The target was a DUF2795 domain-containing protein from Mycobacterium.

Target sequence: MIASTTEGRLRRCLKGLRFPANREDLVAAAIDNGCDQGTVDALRDMAPVTYVNLRQVLASITIVDTPAGDASVLSRDDGDADDTVN

Starting antibody Fv, with heavy (HC) and light (LC) chains each numbered sequentially: VH: EVQLVESGGGLVQPGGSLRLSCAASGFTFSSHSMNWVRQAPGKGLEWVSYINPNGVVTYYADSVKGRFTISRDNAKNSLYLQMNSLRAEDTAVYYCARRRRVAVGDYSYSVFAYWGQGTLVTVSS VL: DIVMTQSPLSLPVTPGEPASISCRSSQSVLLRNGNSLLDWYLQKPGQSPQLLIYLASNRASGVPDRFSGSGSGTDFTLKISRVEAEDVGVYYCMQSYNGYTFGQGTRLEIK

A model of the two together, with the target as the first chain:
Amino acid sequence: MIASTTEGRLRRCLKGLRFPANREDLVAAAIDNGCDQGTVDALRDMAPVTYVNLRQVLASITIVDTPAGDASVLSRDDGDADDTVN
Amino acid sequence: EVQLVESGGGLVQPGGSLRLSCAASGFTFSSHSMNWVRQAPGKGLEWVSYINPNGVVTYYADSVKGRFTISRDNAKNSLYLQMNSLRAEDTAVYYCARRRRVAVGDYSYSVFAYWGQGTLVTVSS
Amino acid sequence: DIVMTQSPLSLPVTPGEPASISCRSSQSVLLRNGNSLLDWYLQKPGQSPQLLIYLASNRASGVPDRFSGSGSGTDFTLKISRVEAEDVGVYYCMQSYNGYTFGQGTRLEIK
């Protein structure tokens, strides 16, 4: 599955973050803000590089256009089965 | 079944140009970031370039920045690498690679799970 | 930049005996949740790389249980409990904490 988020959810998840920030800084900020797992996973799917502003993050992350307040949508790959290790 | 097939490799002189292609099938190409990774003969792997799903964001290894351009055509399920100002040290097998999401408990991570068979680029006089 | 250093670079092994490959990162690749962003790949002769281990210790689907990974932070080990002929190839560790960086590779050969 491919993770996704909404623009509104992402902005809330990254509230207070200072740029520049690498992917792990973004993930840490989202976790610290109590963000949904879908948004955290979508951040983890991005390239592990340094982002210079929120606009660059929004361009890099998988965005779905859903109403505010909806649960995050788990994306999936049509040709894949995810490997899950528990 | 995910398939990635590279093409466009060949012999080229230093300073020349070459365009590599990667044909993707068996998955929704437009939903995935794509990468090029290369391997010089008898040497290890080197990541070359990244492009995000909509093609707006790209990254390059320092060794190729300014000379190579990654692009994609999502309508054609194709990934490209335009290589300009080629040098002998660019001689390598070039792989296109796609990440796959994996999970450990609630944590999600992406790994290079799908690789093409590679296309050989030889830069020599 | 995170440099990945593998040891040994060449590893001749008698079939049926164990093998151990070390990978060291120049900076920690450890996440707050305890996972390390360290993967292992195998490239068999004439083939494309294939994933073996992800997040230091998790076997990818279809990888035999004679392969195991361990370590955290900066020091990682891939072990093969009983080497078989099909295990010949070059083993690479890779970090994805900051950029993508592969180790130099460890060539496993049957002697």

All structures and outcomes here are computed rather than measured, and come from assessing predicted binding interfaces.

## Variant 1: HC 56, 99, 102 and 103

In HC V56->I + R99->K + V102->Y + A103->L, the valines had only grazed the target. R99 had hydrogen-bonded to the backbone of target D45, near the like-charged target R23, and A103 to that of target V85.

The modelled interface was essentially unchanged, so the starting sequence remained the working design. K99 stayed near R23, but both hydrogen bonds disappeared, suggesting that neither was essential.

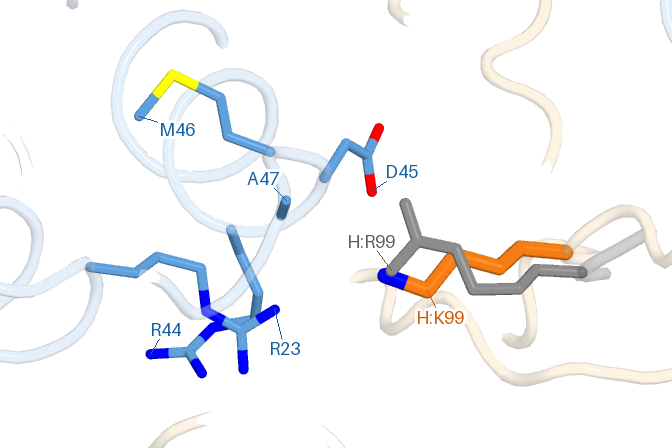
HC R99->K near target R23 and D45, with the old side chain gray, the new one orange and target residues blue. Dashes in these pictures mark polar contacts in a single prediction; the text follows the consensus of the predictions, so the two can differ.

## Variant 2: HC 27, 98, 107 and 114

Next came HC F27->I + R98->T + Y107->H + Y114->F. F27 had brushed target D77, Y107 had packed against target R44, and R98 and Y114 had held target D80 by a salt bridge and a hydrogen bond.

The modelled interface held level, and the mutations were left behind. The pose shifted, H107 only skimmed R44, and both D80 bonds went, apparently at little net cost.

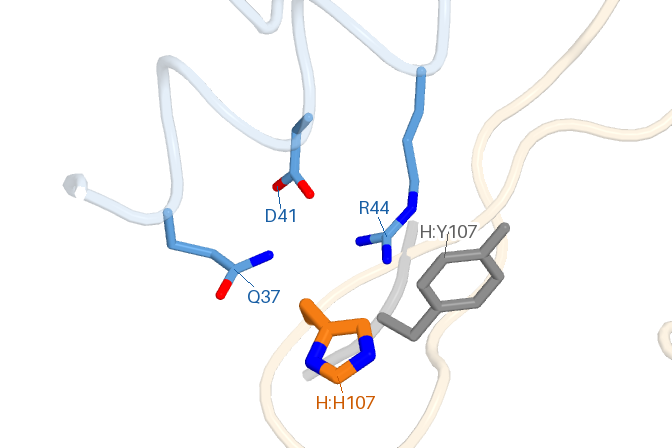
HC Y107->H beside target Q37, D41 and R44.

## Variant 3: HC 28, 32 and 99, LC 31

HC T28->N + H32->Y + R99->N + LC L31->Y changed two residues without steady contacts, along with R99, bonded to the backbone of target D45, and L31, resting against target E24.

The modelled interface deteriorated sharply. No reliable pose emerged, and no single mutation could be blamed.

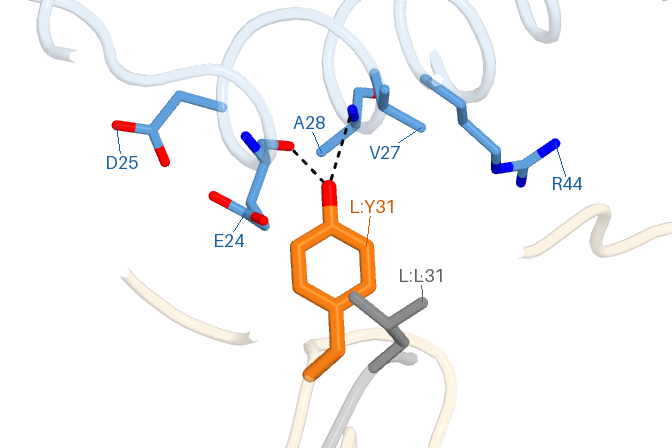
LC L31->Y near target E24 and A28.

## Variant 4: LC 100

LC Y100->R replaced a CDR-L3 tyrosine that had lain against target P48.

This brought a steep deterioration in the modelled interface, with no dependable pose. Aromatic rings stack well on proline, and a flexible, charged arginine was probably a poor substitute, especially with target R23 nearby.

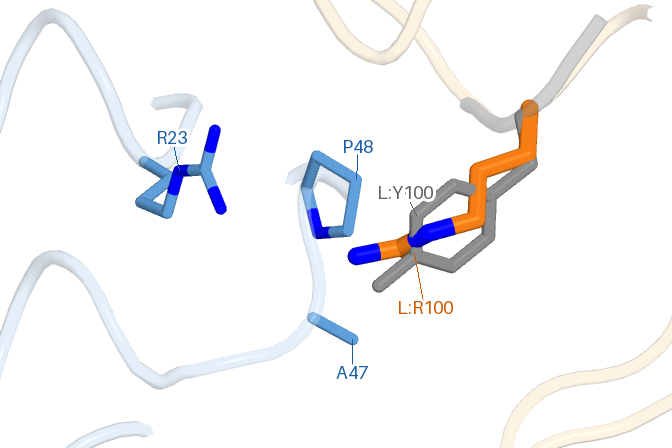
LC Y100->R laid onto the earlier design's pose, with target R23, A47 and P48.

## Variant 5: HC 31, 32 and 102, LC 61

The mutations were HC S31->I + H32->A + V102->H + LC S61->Y. S31 and V102 had grazed target I2 and D83 respectively, H32 had no steady partner, and S61 had a backbone hydrogen bond to D83.

The modelled interface neither improved nor deteriorated, and the working design stood. In a shifted pose, I31 packed against I2 while the D83 bond vanished, so gains and losses may have cancelled.

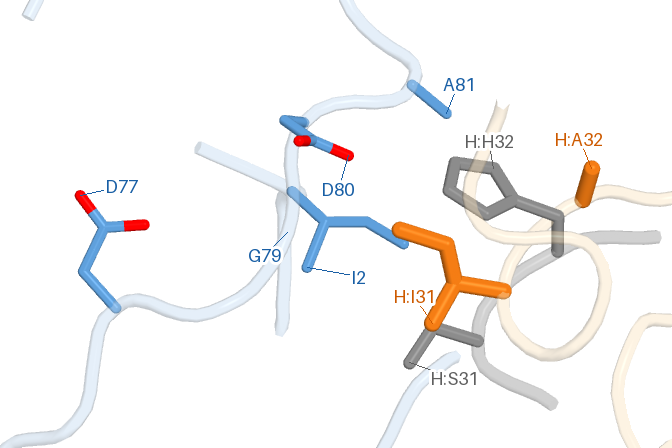
HC S31->I + H32->A near target I2, D77 and D80.

## Variant 6: HC 108

HC S108->F altered a CDR-H3 serine in faint contact with target D41 and R44.

The modelled interface improved greatly, and this became the working design. F108 packed against D41, while HC R101 gained packing on target D45 and HC Y109 on R44. The benefit probably came partly from seating the surrounding loop against this helix.

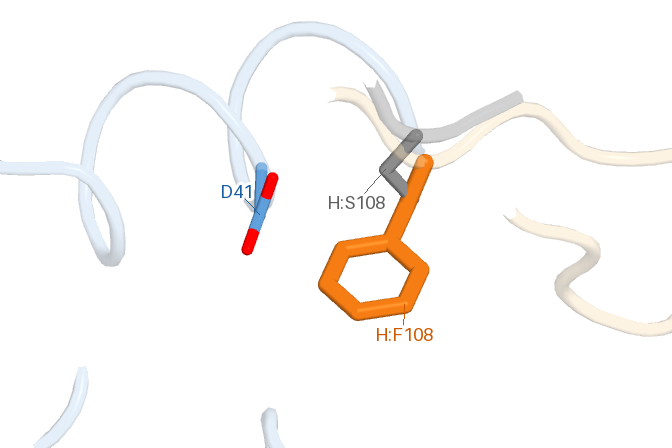
HC S108->F next to target D41.

## Variant 7: HC 110

In HC S110->L, the outgoing serine had hydrogen-bonded to target D45.

The modelled interface deteriorated, and the serine stayed. Leucine packed against D45, but the pose moved, and HC R98 and R100 lost their salt bridges to target D80 and D83. A branched aliphatic side chain may have fitted awkwardly beside the carboxylate.

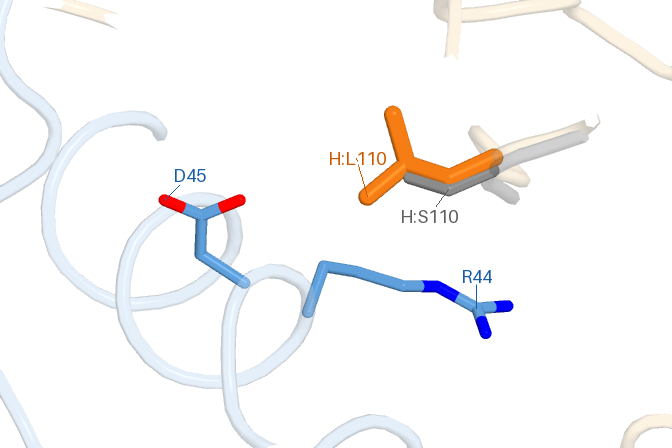
HC S110->L with target R44 and D45, the old binder laid onto the new pose.

## Variant 8: HC 32 and 108, LC 32 and 96

HC H32->Y + F108->P + LC R32->S + S96->D spanned both chains. On the target, H32 had brushed D78, F108 had packed against D41, R32 had touched A28 and salt-bridged D32, and S96 had a backbone hydrogen bond to R23.

The result was a poorer modelled interface, and the set was dropped. In a shifted pose, Y32 hydrogen-bonded to target D78, P108 reached target I31 and V40, and D96 salt-bridged R23. However, the D32 salt bridge and several CDR-H3 contacts disappeared, perhaps outweighing those gains.

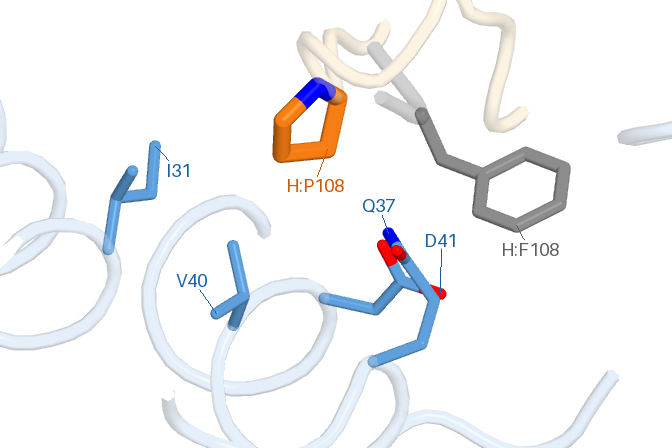
HC F108->P among target I31, Q37, V40 and D41.

## Variant 9: LC 32

LC R32->Y changed only the CDR-L1 arginine that lay against target A28 and paired with target D32.

The modelled interface deteriorated severely, leaving no trustworthy pose. Like serine before it, tyrosine could not supply a positive charge, which suggested that the salt bridge mattered.

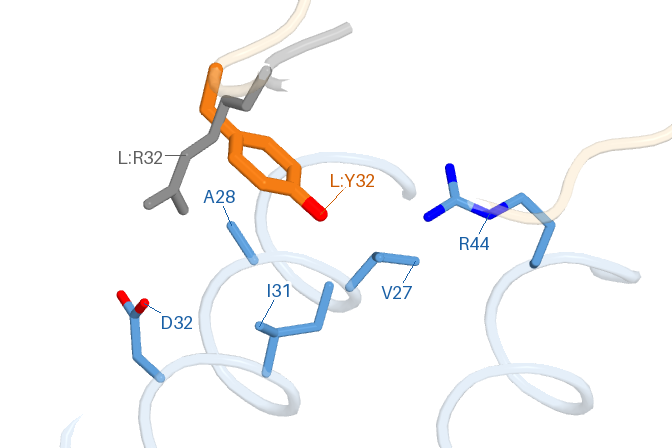
LC R32->Y near target A28, I31 and D32.

## Variant 10: HC 28 and 57, LC 54 and 97

Before HC T28->R + V57->L + LC Y54->V + Y97->T, T28 had skimmed target R76 and D78, and the framework residue Y54 target D83. V57 had packed against target A59, and Y97 against target E24.

A large deterioration of the modelled interface followed, and the pose was uncertain. Removing two aromatic rings was a plausible cause, though neither change was tested alone.

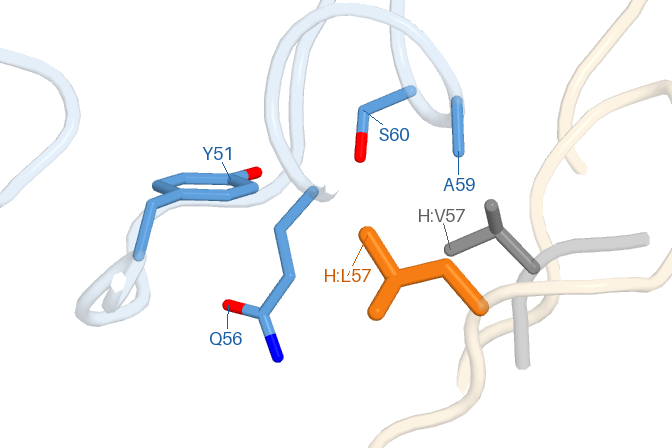
HC V57->L near target Q56, A59 and S60.

## Variant 11: HC 100 and LC 99

HC R100->K + LC G99->V replaced an arginine that packed against target D80, hydrogen-bonded to the backbone of A81 and salt-bridged D83. The glycine had shared a backbone hydrogen bond with target P48.

Here the modelled interface deteriorated heavily. Although lysine preserved the charge, no reliable pose was found, and this pair alone could not reveal which mutation was responsible.

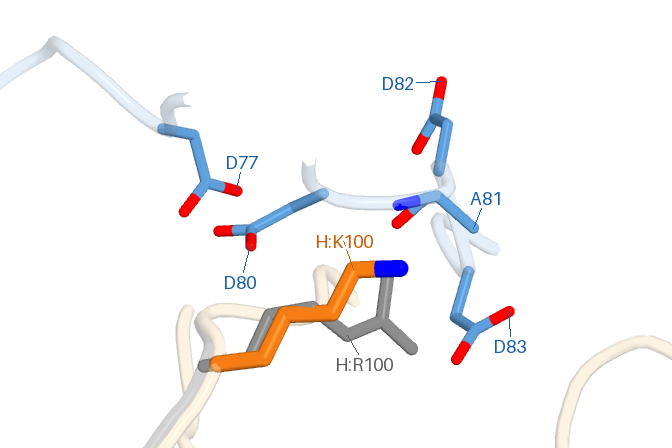
HC R100->K laid onto the earlier design's pose, with target D80, A81 and D83.

## Variant 12: HC 100

HC R100->G removed that same side chain, the partner of target D80, A81 and D83.

The modelled interface deteriorated. Glycine made no steady contact, and the antibody adopted a different pose. The arginine probably helped locate the target's acidic tail, although glycine may also have loosened CDR-H3.

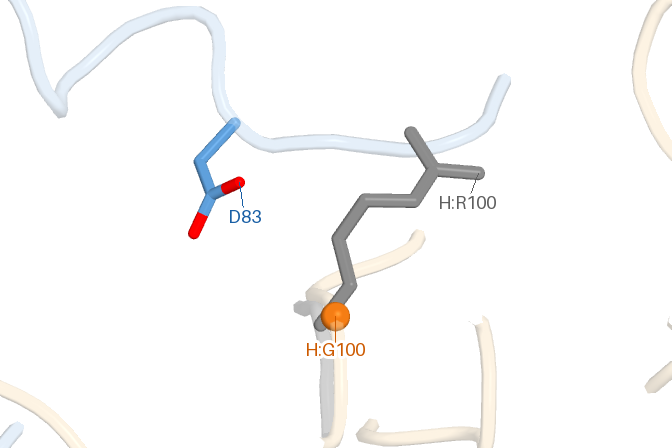
HC R100->G with target D83, the old binder laid onto the new pose.

## Variant 13: LC 99

LC G99->V isolated the change at the glycine bonded to the backbone of target P48.

Even alone, it made the modelled interface deteriorate drastically, so it could have accounted for variant 11. The P48 bond survived, and CDR-H3 gained contacts with target A3 and D41 while HC Y114 lost target D80. These changes did not explain so large an effect; CDR-L3 may need glycine's backbone freedom.

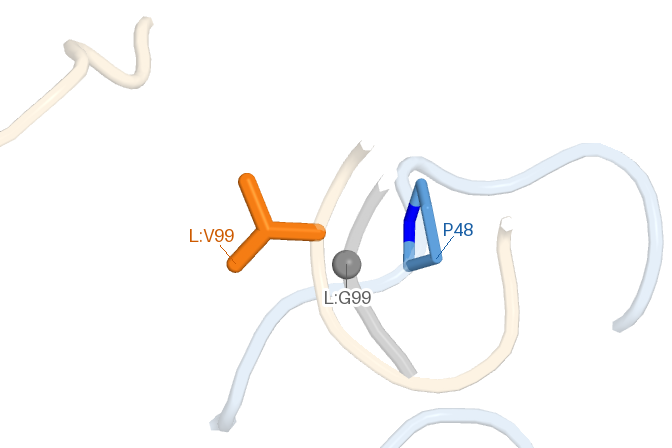
LC G99->V beside target P48.

## Variant 14: HC 57 and 114

HC V57->I + Y114->W enlarged a valine resting on target A59 and a tyrosine that both packed against and hydrogen-bonded to target D80.

The modelled interface deteriorated, and neither mutation was kept. I57 extended to target S60, but W114 hardly reached D80, and HC S110 lost its bond to target D45. Those losses may have contributed, though variant 2 had tolerated losing the D80 bond.

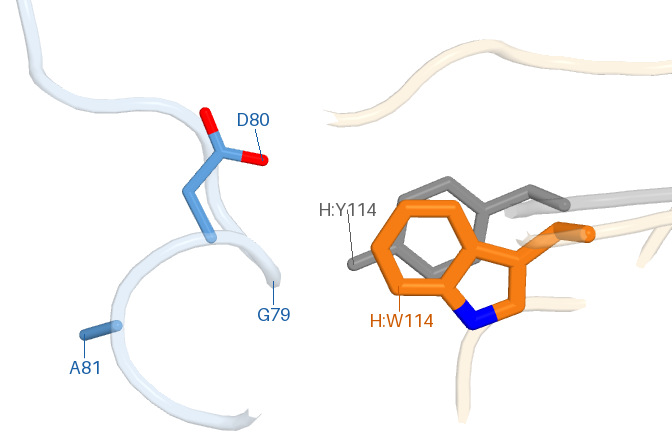
HC Y114->W near target G79, D80 and A81.

## Variant 15: HC 28 and 114, LC 61 and 97

In HC T28->I + Y114->F + LC S61->G + Y97->V, T28 and S61 had only brushed the target's tail. Y114 had held target D80, and Y97 had lain against target E24.

The modelled interface suffered a major deterioration. The pose shifted, F114 and HC R100 no longer packed against D80, and V97 merely grazed target N22, E24 and P48. As in variant 10, shrinking LC Y97 was a suspect, but so was HC T28, also changed in both.

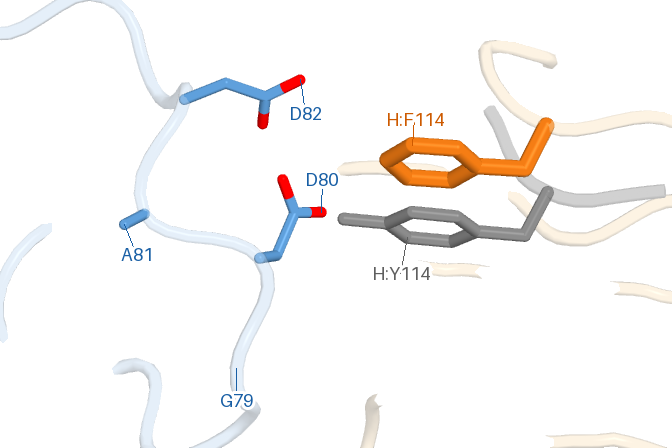
HC Y114->F near target D80 and D82.

## Variant 16: HC 103, 108 and 109, LC 31

The next set was HC A103->I + F108->A + Y109->F + LC L31->V. A103 had skimmed target T84, while the other three had packed against target D41, R44 and E24 respectively.

The modelled interface improved, and all four entered the working design. I103 had no steady contact, but the others kept their partners, and A108 added a backbone hydrogen bond to D41. HC R100 gained a salt bridge to target D80, and LC R32 reached target I31. Position 108 evidently did not require a ring here, although no mutation could be credited individually.

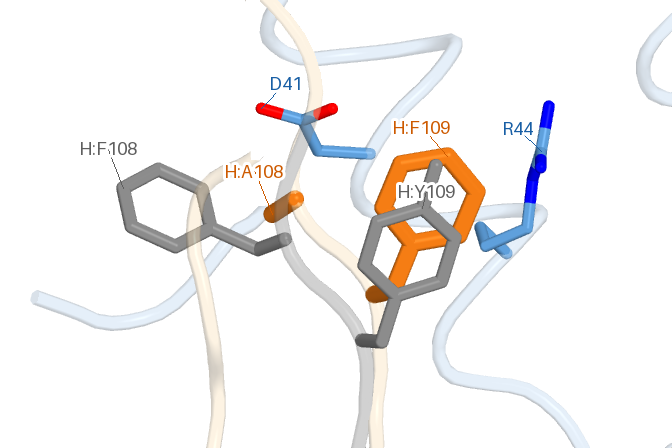
HC F108->A + Y109->F with target D41 and R44.

## Variant 17: HC 32 and 110

HC H32->Y + S110->Y replaced a histidine grazing target D78 and the serine hydrogen-bonded to target D45.

Again the modelled interface improved, and both tyrosines were carried forward. Y32 packed against target I2 and D78. Y110 lay against target R44 and D45 and hydrogen-bonded to the backbone of D41, though HC R100 lost target D80. A flat ring may have suited this helix better than leucine had, but the two mutations were not separated.

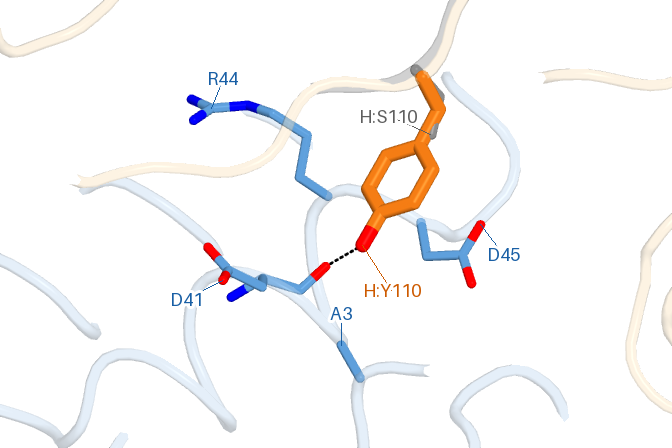
HC S110->Y among target A3, D41, R44 and D45.

## Variant 18: HC 31 and 110

HC S31->G + Y110->F trimmed a serine packed against target I2 and removed the hydroxyl from the tyrosine contacting target D41, R44 and D45.

The modelled interface came out about even, so the working design was retained. G31 only brushed target R76. F110 lost the D41 hydrogen bond but kept its packing, suggesting that the ring mattered more than the hydroxyl.

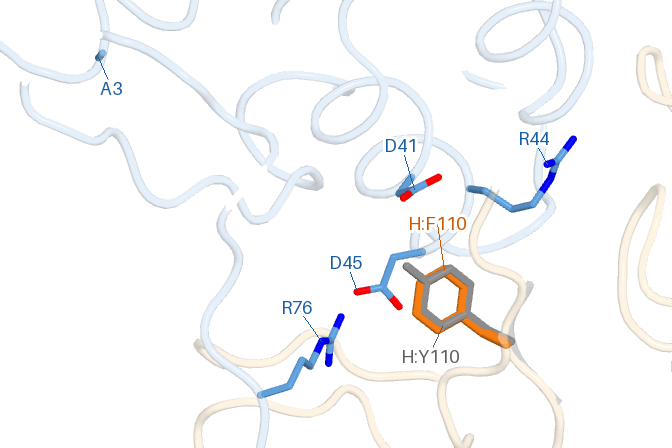
HC Y110->F near target D41, R44 and D45.

## What the predictions favored

Variant 17 was the best design overall, with a confidently predicted interface that was greatly improved over the start. It carried HC H32->Y + A103->I + S108->A + Y109->F + S110->Y + LC L31->V.

Final sequence: VH: EVQLVESGGGLVQPGGSLRLSCAASGFTFSSYSMNWVRQAPGKGLEWVSYINPNGVVTYYADSVKGRFTISRDNAKNSLYLQMNSLRAEDTAVYYCARRRRVIVGDYAFYVFAYWGQGTLVTVSS VL: DIVMTQSPLSLPVTPGEPASISCRSSQSVLVRNGNSLLDWYLQKPGQSPQLLIYLASNRASGVPDRFSGSGSGTDFTLKISRVEAEDVGVYYCMQSYNGYTFGQGTRLEIK

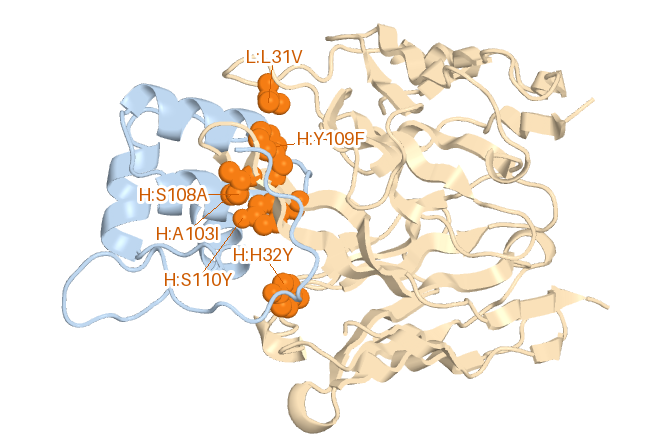
The whole final complex, with the target pale blue, the binder pale orange and side chains differing from the start as orange spheres.

Every improvement involved HC 108 to 110, facing the target helix that carries D41, R44 and D45. Despite those charges, the predictions favored nonpolar and aromatic packing there: alanine or phenylalanine at 108 and rings at 109 and 110. They also favored arginine at LC 32 for target D32 and at HC 100 for target D83, tyrosine at LC 100 against target P48, and glycine at LC 99. Less directly, they supported tyrosine at LC 97 against target E24 and at HC 32 against target I2 and D78.

The clearest changes to avoid were valine at LC 99, arginine at LC 100, leucine at HC 110 and removal of the arginine at LC 32 or HC 100. The models favored closer packing along the helix with those supporting residues left in place.